Stepwise substitutions in a nanobody against a SecDF P1 head subdomain protein

The target is a SecDF P1 head subdomain domain-containing protein from Alphaproteobacteria.

Target sequence: MRRLFGGVAVALAAASPLTAPAAAEPVWLEVSQAISGTDQRSGQAVVNFILTTAGREVFARFTAAHVGRRIDIRVDGKTWLRPVIQEPVNGGIGQIPVPTVEAGRVLARRLATEGARLEVEAVE

Starting nanobody, numbered sequentially along its chain: QVQLVESGGGSVQAGGSLRLSCVASGDLSSILYLGWFRQAPGKEREGVAALILEDGEAYYADSVKGRFTVSLDNAKNTVYLQMNSLKPEDTALYYCAAIDGSGPFSSLSSGTIYWGQGTQVTVSA

Predicted complex (target, then binder):
């Protein structure tokens, strides 16, 4: 029996369960140096960090694109700051308040370690 | 805009226990951690214990680790400090603190700290 085709496949564009959702992606910043410290007056422990030249340039572009937005600043997926960007940040230097000196030492050591991820992402 | 009210301080003999409470109120949406500081006579104020609010991870000063426990009741916005095996060196004015990590970011200082008025803990030998 020969096949007769009126059985034409209707070729509409495939339905898209594969359409990627629109998502903000985190931006990773390369850290040059991180040092724990203490504000003598309040006893507040802090970590000061300095980005590499590449990290500074990435962060300057990120902040320029997100003026007026709140962002997350994360180390290894954990949020440590959630600031609002008021203007582009070009200096490549930042400070993270931490709850204890011990937390600051852990965070500073982590930021100085290969493979650590200092990330920023816009919060909506 | 954050108000912090401590309670639970008092006098106890060495080896005893106390539980401090701190009720936080106001706009907590930008608070990153809640915790406890202390200041003994003649010493600098120091961080004792705190919780990161996002994941509940706790941090402790080395001098209190294993003896003190910080915890949070999210429903009541109350942070607790359970202090066990108390020593005379734990004698201090204890402050509840809330750390606000929001604001302009560049070369930020340590953020804004909201303080309670403090509650005295006295440990006698």
């Amino acid at each position: 029996m020969r096949r007769l085709f009126g059985g034409v496949a209707v070729a509409l564009a495939a339905a898209s369960p594969l359409t990627a959702p629109a998502a903000a992606e985190p931006v990773w910043l390369e850290v040059s140096q991180a040092i724990s410290g203490t504000d003598q007056r309040s006893g507040q422990a802090v970590v000061n960090f300095i980005l590499t030249t590449a990290g500074r340039e990435v962060f300057a572009r990120f902040t320029a694109a997100h003026v007026g937005r709140r962002i997350d600043i994360r180390v290894d997926g954990k949020t440590w700051l959630r600031p609002v960007i008021q203007e582009p940040v070009n200096g490549g230097i930042g400070q993270i308040p931490v709850p204890t000196v011990e937390a600051g030492r852990v965070l500073a050591r982590r930021l100085a370690t290969e493979g650590a991820r200092l990330e920023v992402e816009a919060v909506e | 805009q954050v108000q912090l009210v401590e309670s639970g301080g008092g006098s106890v003999q060495a080896g005893g226990s106390l539980r401090l409470s701190c009720v936080a109120s106001g706009d907590l949406s930008s608070i990153l951690y809640l915790g406890w500081f202390r200041q003994a006579p003649g010493k600098e104020r120091e961080g004792v214990a705190a919780l990161i609010l996002e994941d509940g991870e706790a941090y402790y000063a080395d001098s209190v680790k294993g003896r003190f426990t910080v915890s949070l009741d999210n429903a009541k916005n109350t942070v607790y400090l359970q202090m066990n095996s108390l020593k005379p060196e734990d004698t201090a004015l204890y402050y509840c603190a809330a750390i606000d990590g929001s604001g302009p970011f560049s070369s930020l200082s340590s953020g804004t700290i909201y303080w309670g008025q403090g509650t005295q803990v006295t440990v006698s030998a």

Every structure and every effect on binding described here is a computer prediction, not a measurement.

1. S107M, in the nanobody's CDR3, leaves predicted binding about the same. Serine grazes target Ile93, and methionine grazes target Gln95 instead, so the longer side chain apparently finds no pocket to fill. Elsewhere, binder Phe37 meets target Gln44, while binder Glu54 loses a hydrogen bond to the backbone of target Thr79. The starting nanobody remains the working design.

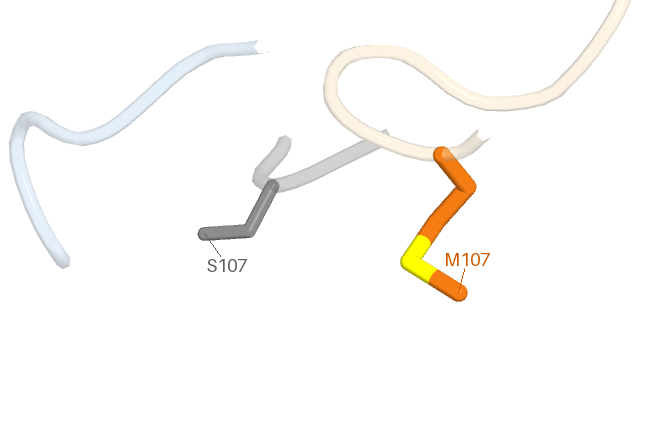
S107M, with the old binder laid onto the new pose, the old side chain in gray and the new in orange; target residues, blue in close-ups, are too distant to be drawn here. Each close-up shows one of several predicted models, with close polar atoms joined by dashes; some don't hold up in repeat predictions, and the text doesn't count them.

2. S109F, also in CDR3, gives a predicted gain. Where serine only brushes target Gln95, phenylalanine lies against target Gln95 and Pro97, and its backbone hydrogen-bonds to Gln95. The ring probably helps by covering surface that serine cannot reach. Binder Phe105 also gains a backbone hydrogen bond with target Val84 and trades contact with target Gly94 for Ile85. S109F joins the working design.

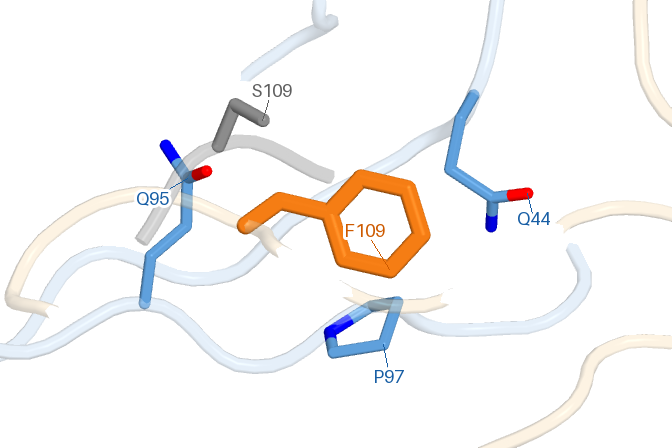
S109F beside target Gln44, Gln95 and Pro97.

3. With G103V in CDR3, the nanobody is predicted to bind worse. Glycine forms a backbone-to-backbone hydrogen bond with target Val84; valine loses it and merely skims target Pro83 and Val84. A branched side chain may hinder the loop shape that this pairing requires. Glycine stays.

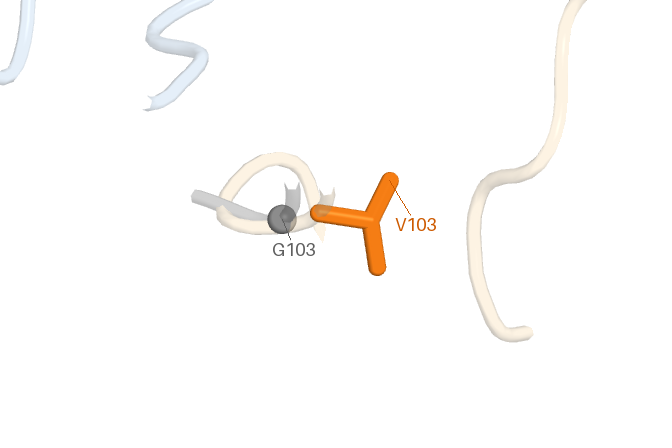
G103V, with no target residue near enough to be drawn.

4. Y59W, in CDR2, comes out about level in the prediction. Tyrosine hydrogen-bonds to target Lys78 and rests on Trp80, Pro99 and Ala103. Tryptophan keeps target Pro99 and Ala103 but exchanges Lys78 and Trp80 for Glu102 and Val106, while binder Phe105 leaves target Ile85. The gains and losses seem to cancel, and the working design keeps tyrosine.

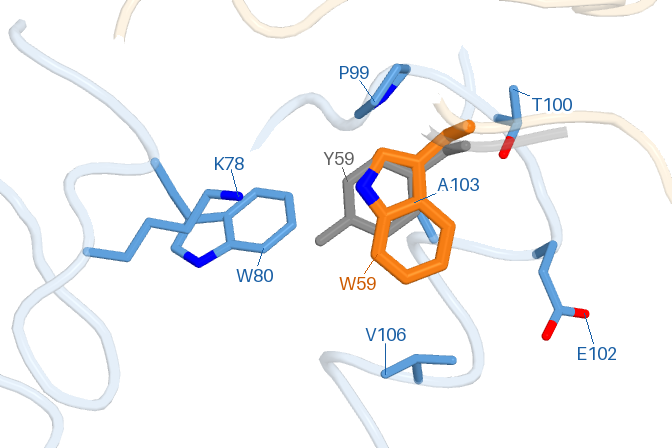
Y59W among target Lys78, Trp80, Pro99, Glu102, Ala103 and Val106.

5. The CDR2 substitution I52Y brings a large predicted gain. Isoleucine contacts target Trp80, whereas tyrosine spans Lys78, Trp80 and Pro99. A flat ring plausibly suits this patch, formed by a lysine's hydrocarbon stem, an indole and a proline. Binder Tyr59 also settles against target Lys78, although binder Tyr33 loses a hydrogen bond to the backbone of target Pro97. I52Y is carried forward.

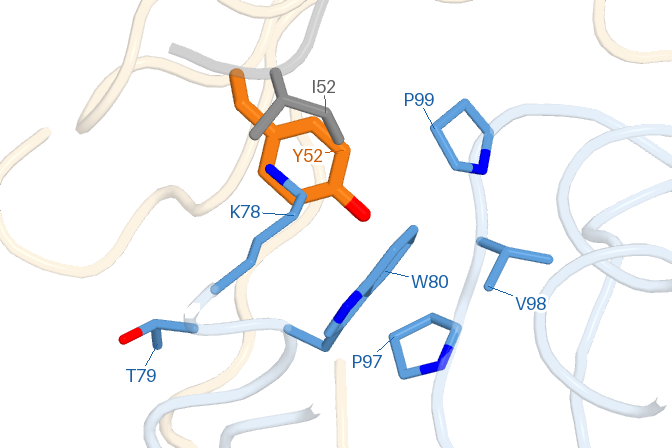
I52Y with target Lys78, Trp80, Pro99 and their neighbours.

6. Made together in CDR3, F109W and S110I produce no clear predicted change. In this comparison, binder Phe109 touches target Gln95 only lightly, while tryptophan covers Leu81, Gln95 and Pro97. Binder Ser110 has no consistent partner, and isoleucine just reaches target Gln95. Binder Phe37 loses contact with target Gly43. The broader coverage brings no evident benefit, though the two effects cannot be separated, and neither substitution is kept.

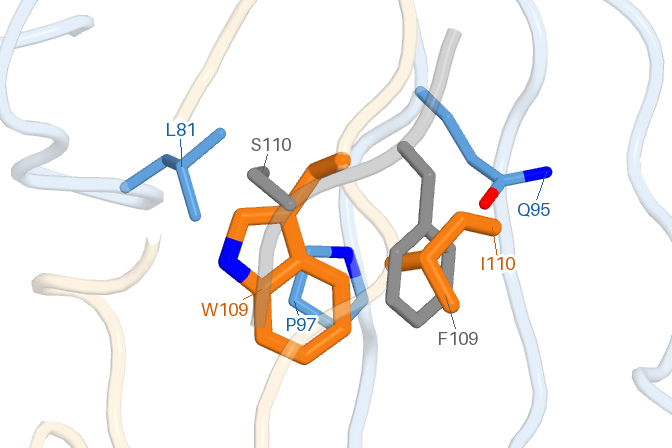
F109W and S110I near target Leu81, Gln95 and Pro97.

7. This step repeats Y59W, now alongside binder Tyr52, and it comes out far behind in the prediction. Tryptophan again gives up target Lys78 and Trp80, retaining Pro99 and Ala103 and adding Val106. In the binder framework, Phe37 leaves target Gly43, and Arg45 loses its hydrogen bond to the backbone of target Ser42. Perhaps the two tyrosines share this patch in a way that leaves less room for a larger ring. A substitution tolerated in one background can be costly in another, and Tyr59 stays.

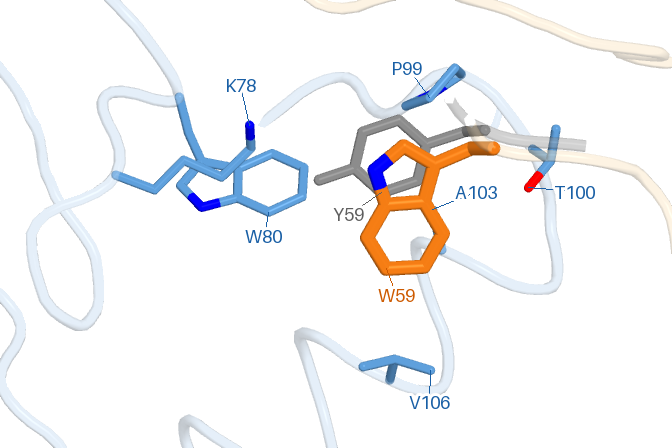
Y59W in the Tyr52 background, with target Lys78, Trp80, Pro99, Ala103 and Val106.

8. Y33W, in CDR1, is inferior by the score. Tyrosine sits against target Val98 and Pro99 and hydrogen-bonds to Gln44 and the Val98 backbone. Tryptophan, which lacks the hydroxyl, keeps only Pro99. Binder Phe37 and Arg45 also lose their hold on the target's Ser42 to Gln44 stretch. New polar links from binder Tyr60 and Lys65 to target Glu102 apparently fail to compensate, and the substitution is dropped.

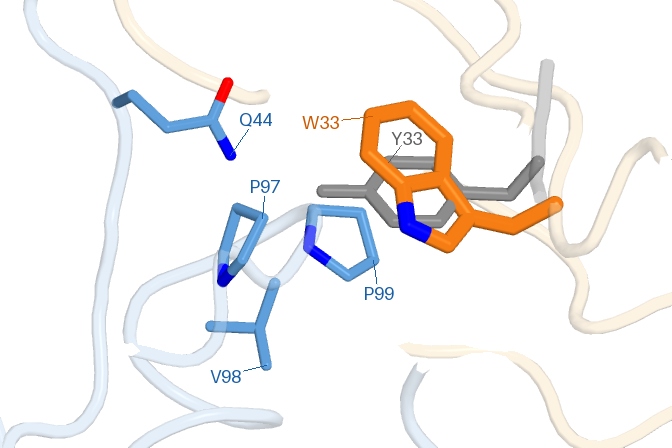
Y33W next to target Gln44, Pro97, Val98 and Pro99.

9. I113F, in CDR3, results in a predicted loss. Both side chains lean on target Gln44, so the direct contact does not explain it. The ring may nudge its neighbours, since binder Tyr33 loses its hydrogen bond to target Val98, and binder Phe37 parts from target Gly43 and Gln44. Isoleucine is retained.

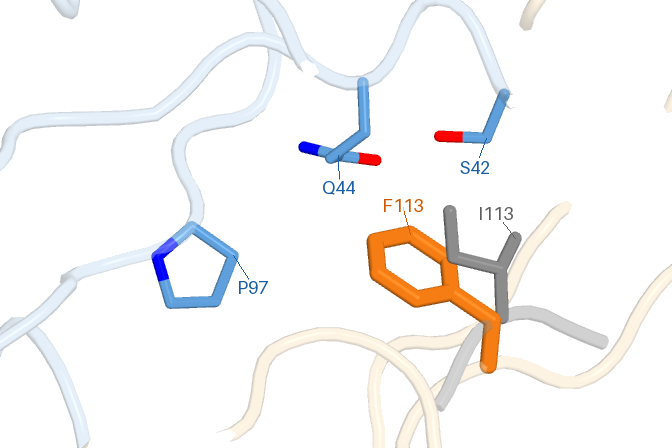
I113F with target Ser42, Gln44 and Pro97.

10. The design carrying P104Y and S107N in CDR3 is predicted to bind far worse. Tyrosine meets target Gln86 as proline does. Serine's faint contacts with target Ile93 and Gly94 become equally faint asparagine contacts with Val89, Asn90, Gly91 and Ile93. The binder gains interactions around target Lys78 to Trp80, but its Tyr33 loses the hydrogen bonds to target Gln44 and Val98, and its Leu32 leaves target Leu81. Removing proline may loosen the loop, though neither substitution can be blamed alone. Both are discarded.

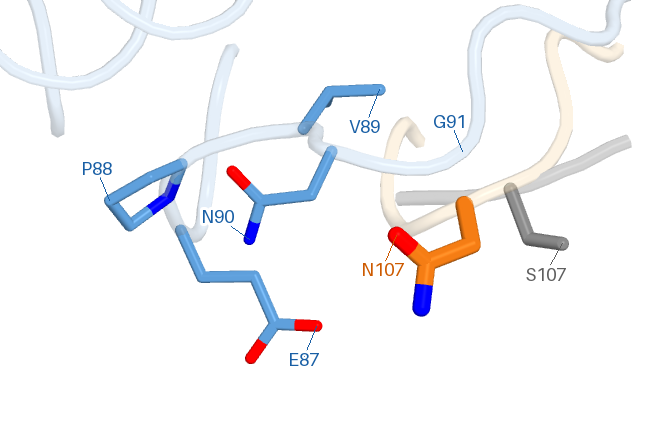
S107N near the target stretch from Glu87 to Gly91.

11. Pairing A50V with Y52W in CDR2 leads to a large predicted loss. Valine contacts target Pro99 just as alanine does. Tryptophan keeps target Lys78 and adds Thr79, but abandons Trp80 and Pro99. Binder Tyr33 again loses its hydrogen bonds, and binder Phe37 slips off target Gly43. The combined bulk may overfill this region, and the working design stays as it is.

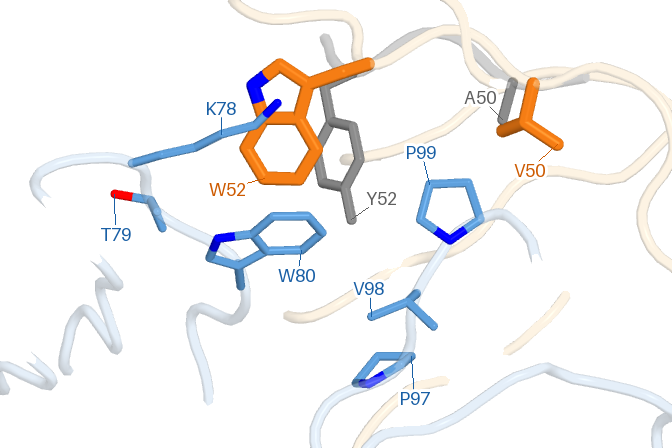
A50V and Y52W with target Lys78 to Trp80 and Pro97 to Pro99.

12. Y59S, in CDR2, is far inferior by the score. Serine makes a hydrogen bond to target Thr100 but forfeits tyrosine's packing across Lys78, Trp80, Pro99 and Ala103. Binder Tyr33, Phe37 and Arg45 also lose contacts along target Ser42 to Gln44. Together with step 7, this suggests that tyrosine fits better than a larger or smaller residue once binder Tyr52 is present. It is retained.

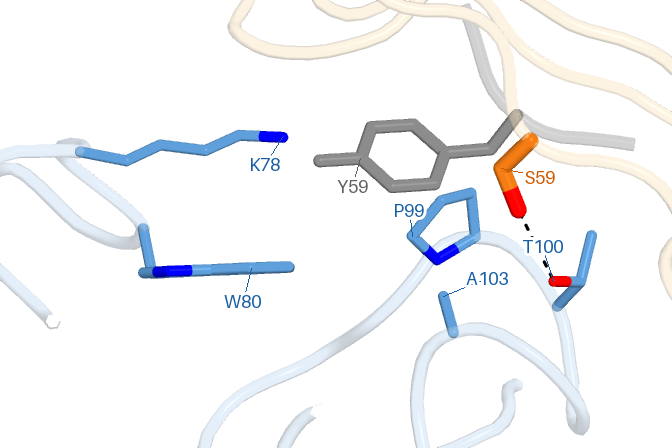
Y59S among target Lys78, Trp80, Pro99, Thr100 and Ala103.

13. With D55Q in CDR2, the nanobody comes out far behind in the prediction. Aspartate forms a salt bridge with target Lys78, whereas neutral glutamine only grazes Lys78 and Thr79. Binder Tyr52 and Tyr59 lose that lysine too, so the charge may hold it in place for the rings. The hydrogen bond from binder Arg45 to target Ser42 also disappears. Aspartate stays.

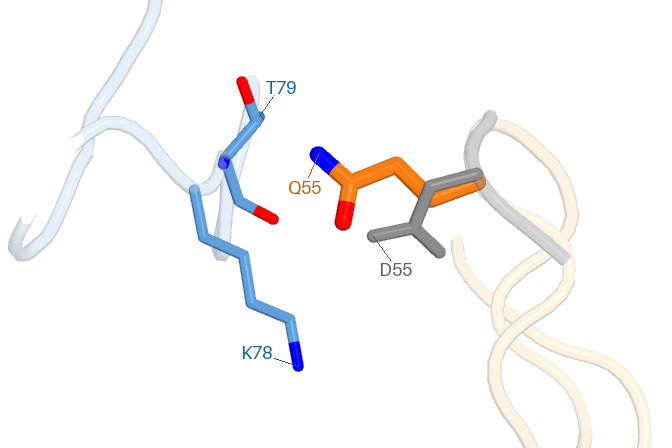
D55Q beside target Lys78 and Thr79.

14. E54D in CDR2 and L108E in CDR3 together come out ahead in the prediction. Aspartate preserves glutamate's salt bridge with target Arg82, and binder position 108 only brushes target Gln95 before and after. Meanwhile, binder Phe105 gains target Phe49 and Ile93 while leaving Leu81. A better seat for that ring may explain the result, but neither substitution can take the credit alone. Both enter the working design.

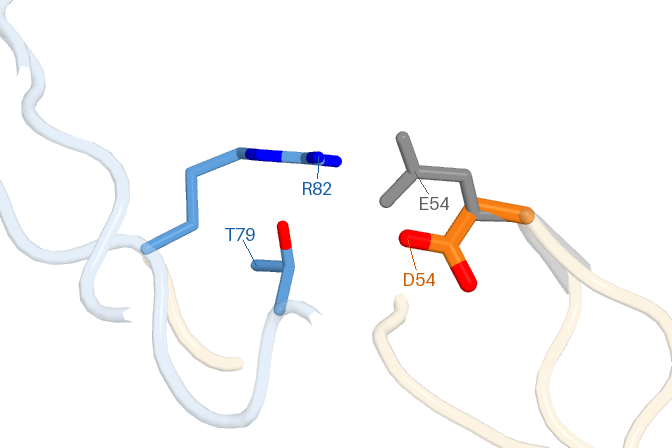
E54D with target Thr79 and Arg82.

15. I99Y, in CDR3, gives a large predicted loss. Isoleucine rests against target Pro97, while the tyrosine variant yields no reliable model of the complex, so its contacts cannot be read. The ring may simply be too large for the space. Isoleucine is kept.

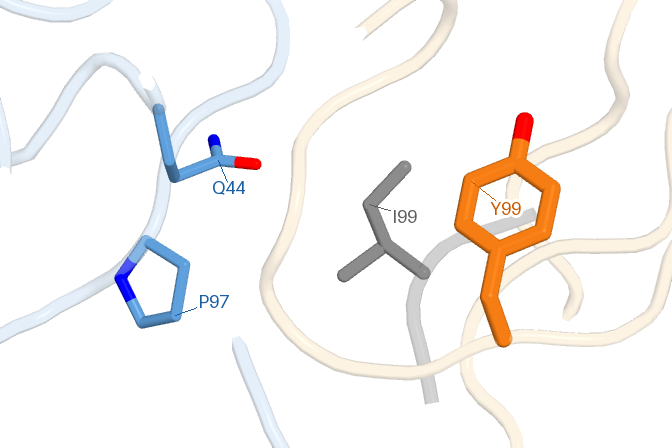
I99Y near target Gln44 and Pro97.

The best design overall carries I52Y, E54D, L108E and S109F. It is predicted to bind far better than the starting nanobody, and its interface is modelled with confidence.

Final sequence: QVQLVESGGGSVQAGGSLRLSCVASGDLSSILYLGWFRQAPGKEREGVAALYLDDGEAYYADSVKGRFTVSLDNAKNTVYLQMNSLKPEDTALYYCAAIDGSGPFSSEFSGTIYWGQGTQVTVSA

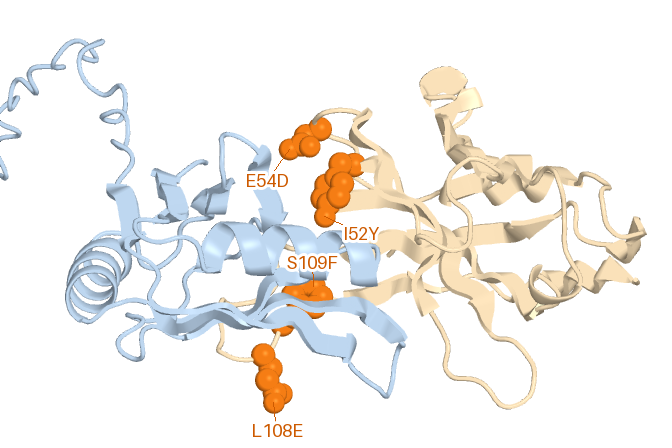
The whole final complex, with the target in pale blue, the binder in pale orange and the side chains that differ from the start as orange spheres.

Against this target, the predictions favor tyrosines at binder positions 52 and 59, covering target Lys78, Trp80 and Pro99. Acidic residues border them: binder Asp55 and Glu57 pair with target Lys78, and binder Asp54 with target Arg82. Tyrosine also suits binder position 33, where it combines packing with hydrogen bonds to target Gln44 and Val98.

In the binder's CDR3, the predictions favor Gly103 for backbone pairing with target Val84, an aromatic ring at 109 over target Gln95 and Pro97, and isoleucines at 99 and 113. Binder Phe105, never substituted, occupies a hydrophobic site that includes target Phe49, Phe59 and Ile73.

The predictions disfavor neutralizing binder Asp55, replacing Gly103 with a branched residue, resizing Tyr59 alongside Tyr52, and placing larger rings at 33, 99 or 113. Added bulk seems to help where it extends an existing contact while preserving most of the surrounding interface, including the framework's hold on target Ser42 to Gln44.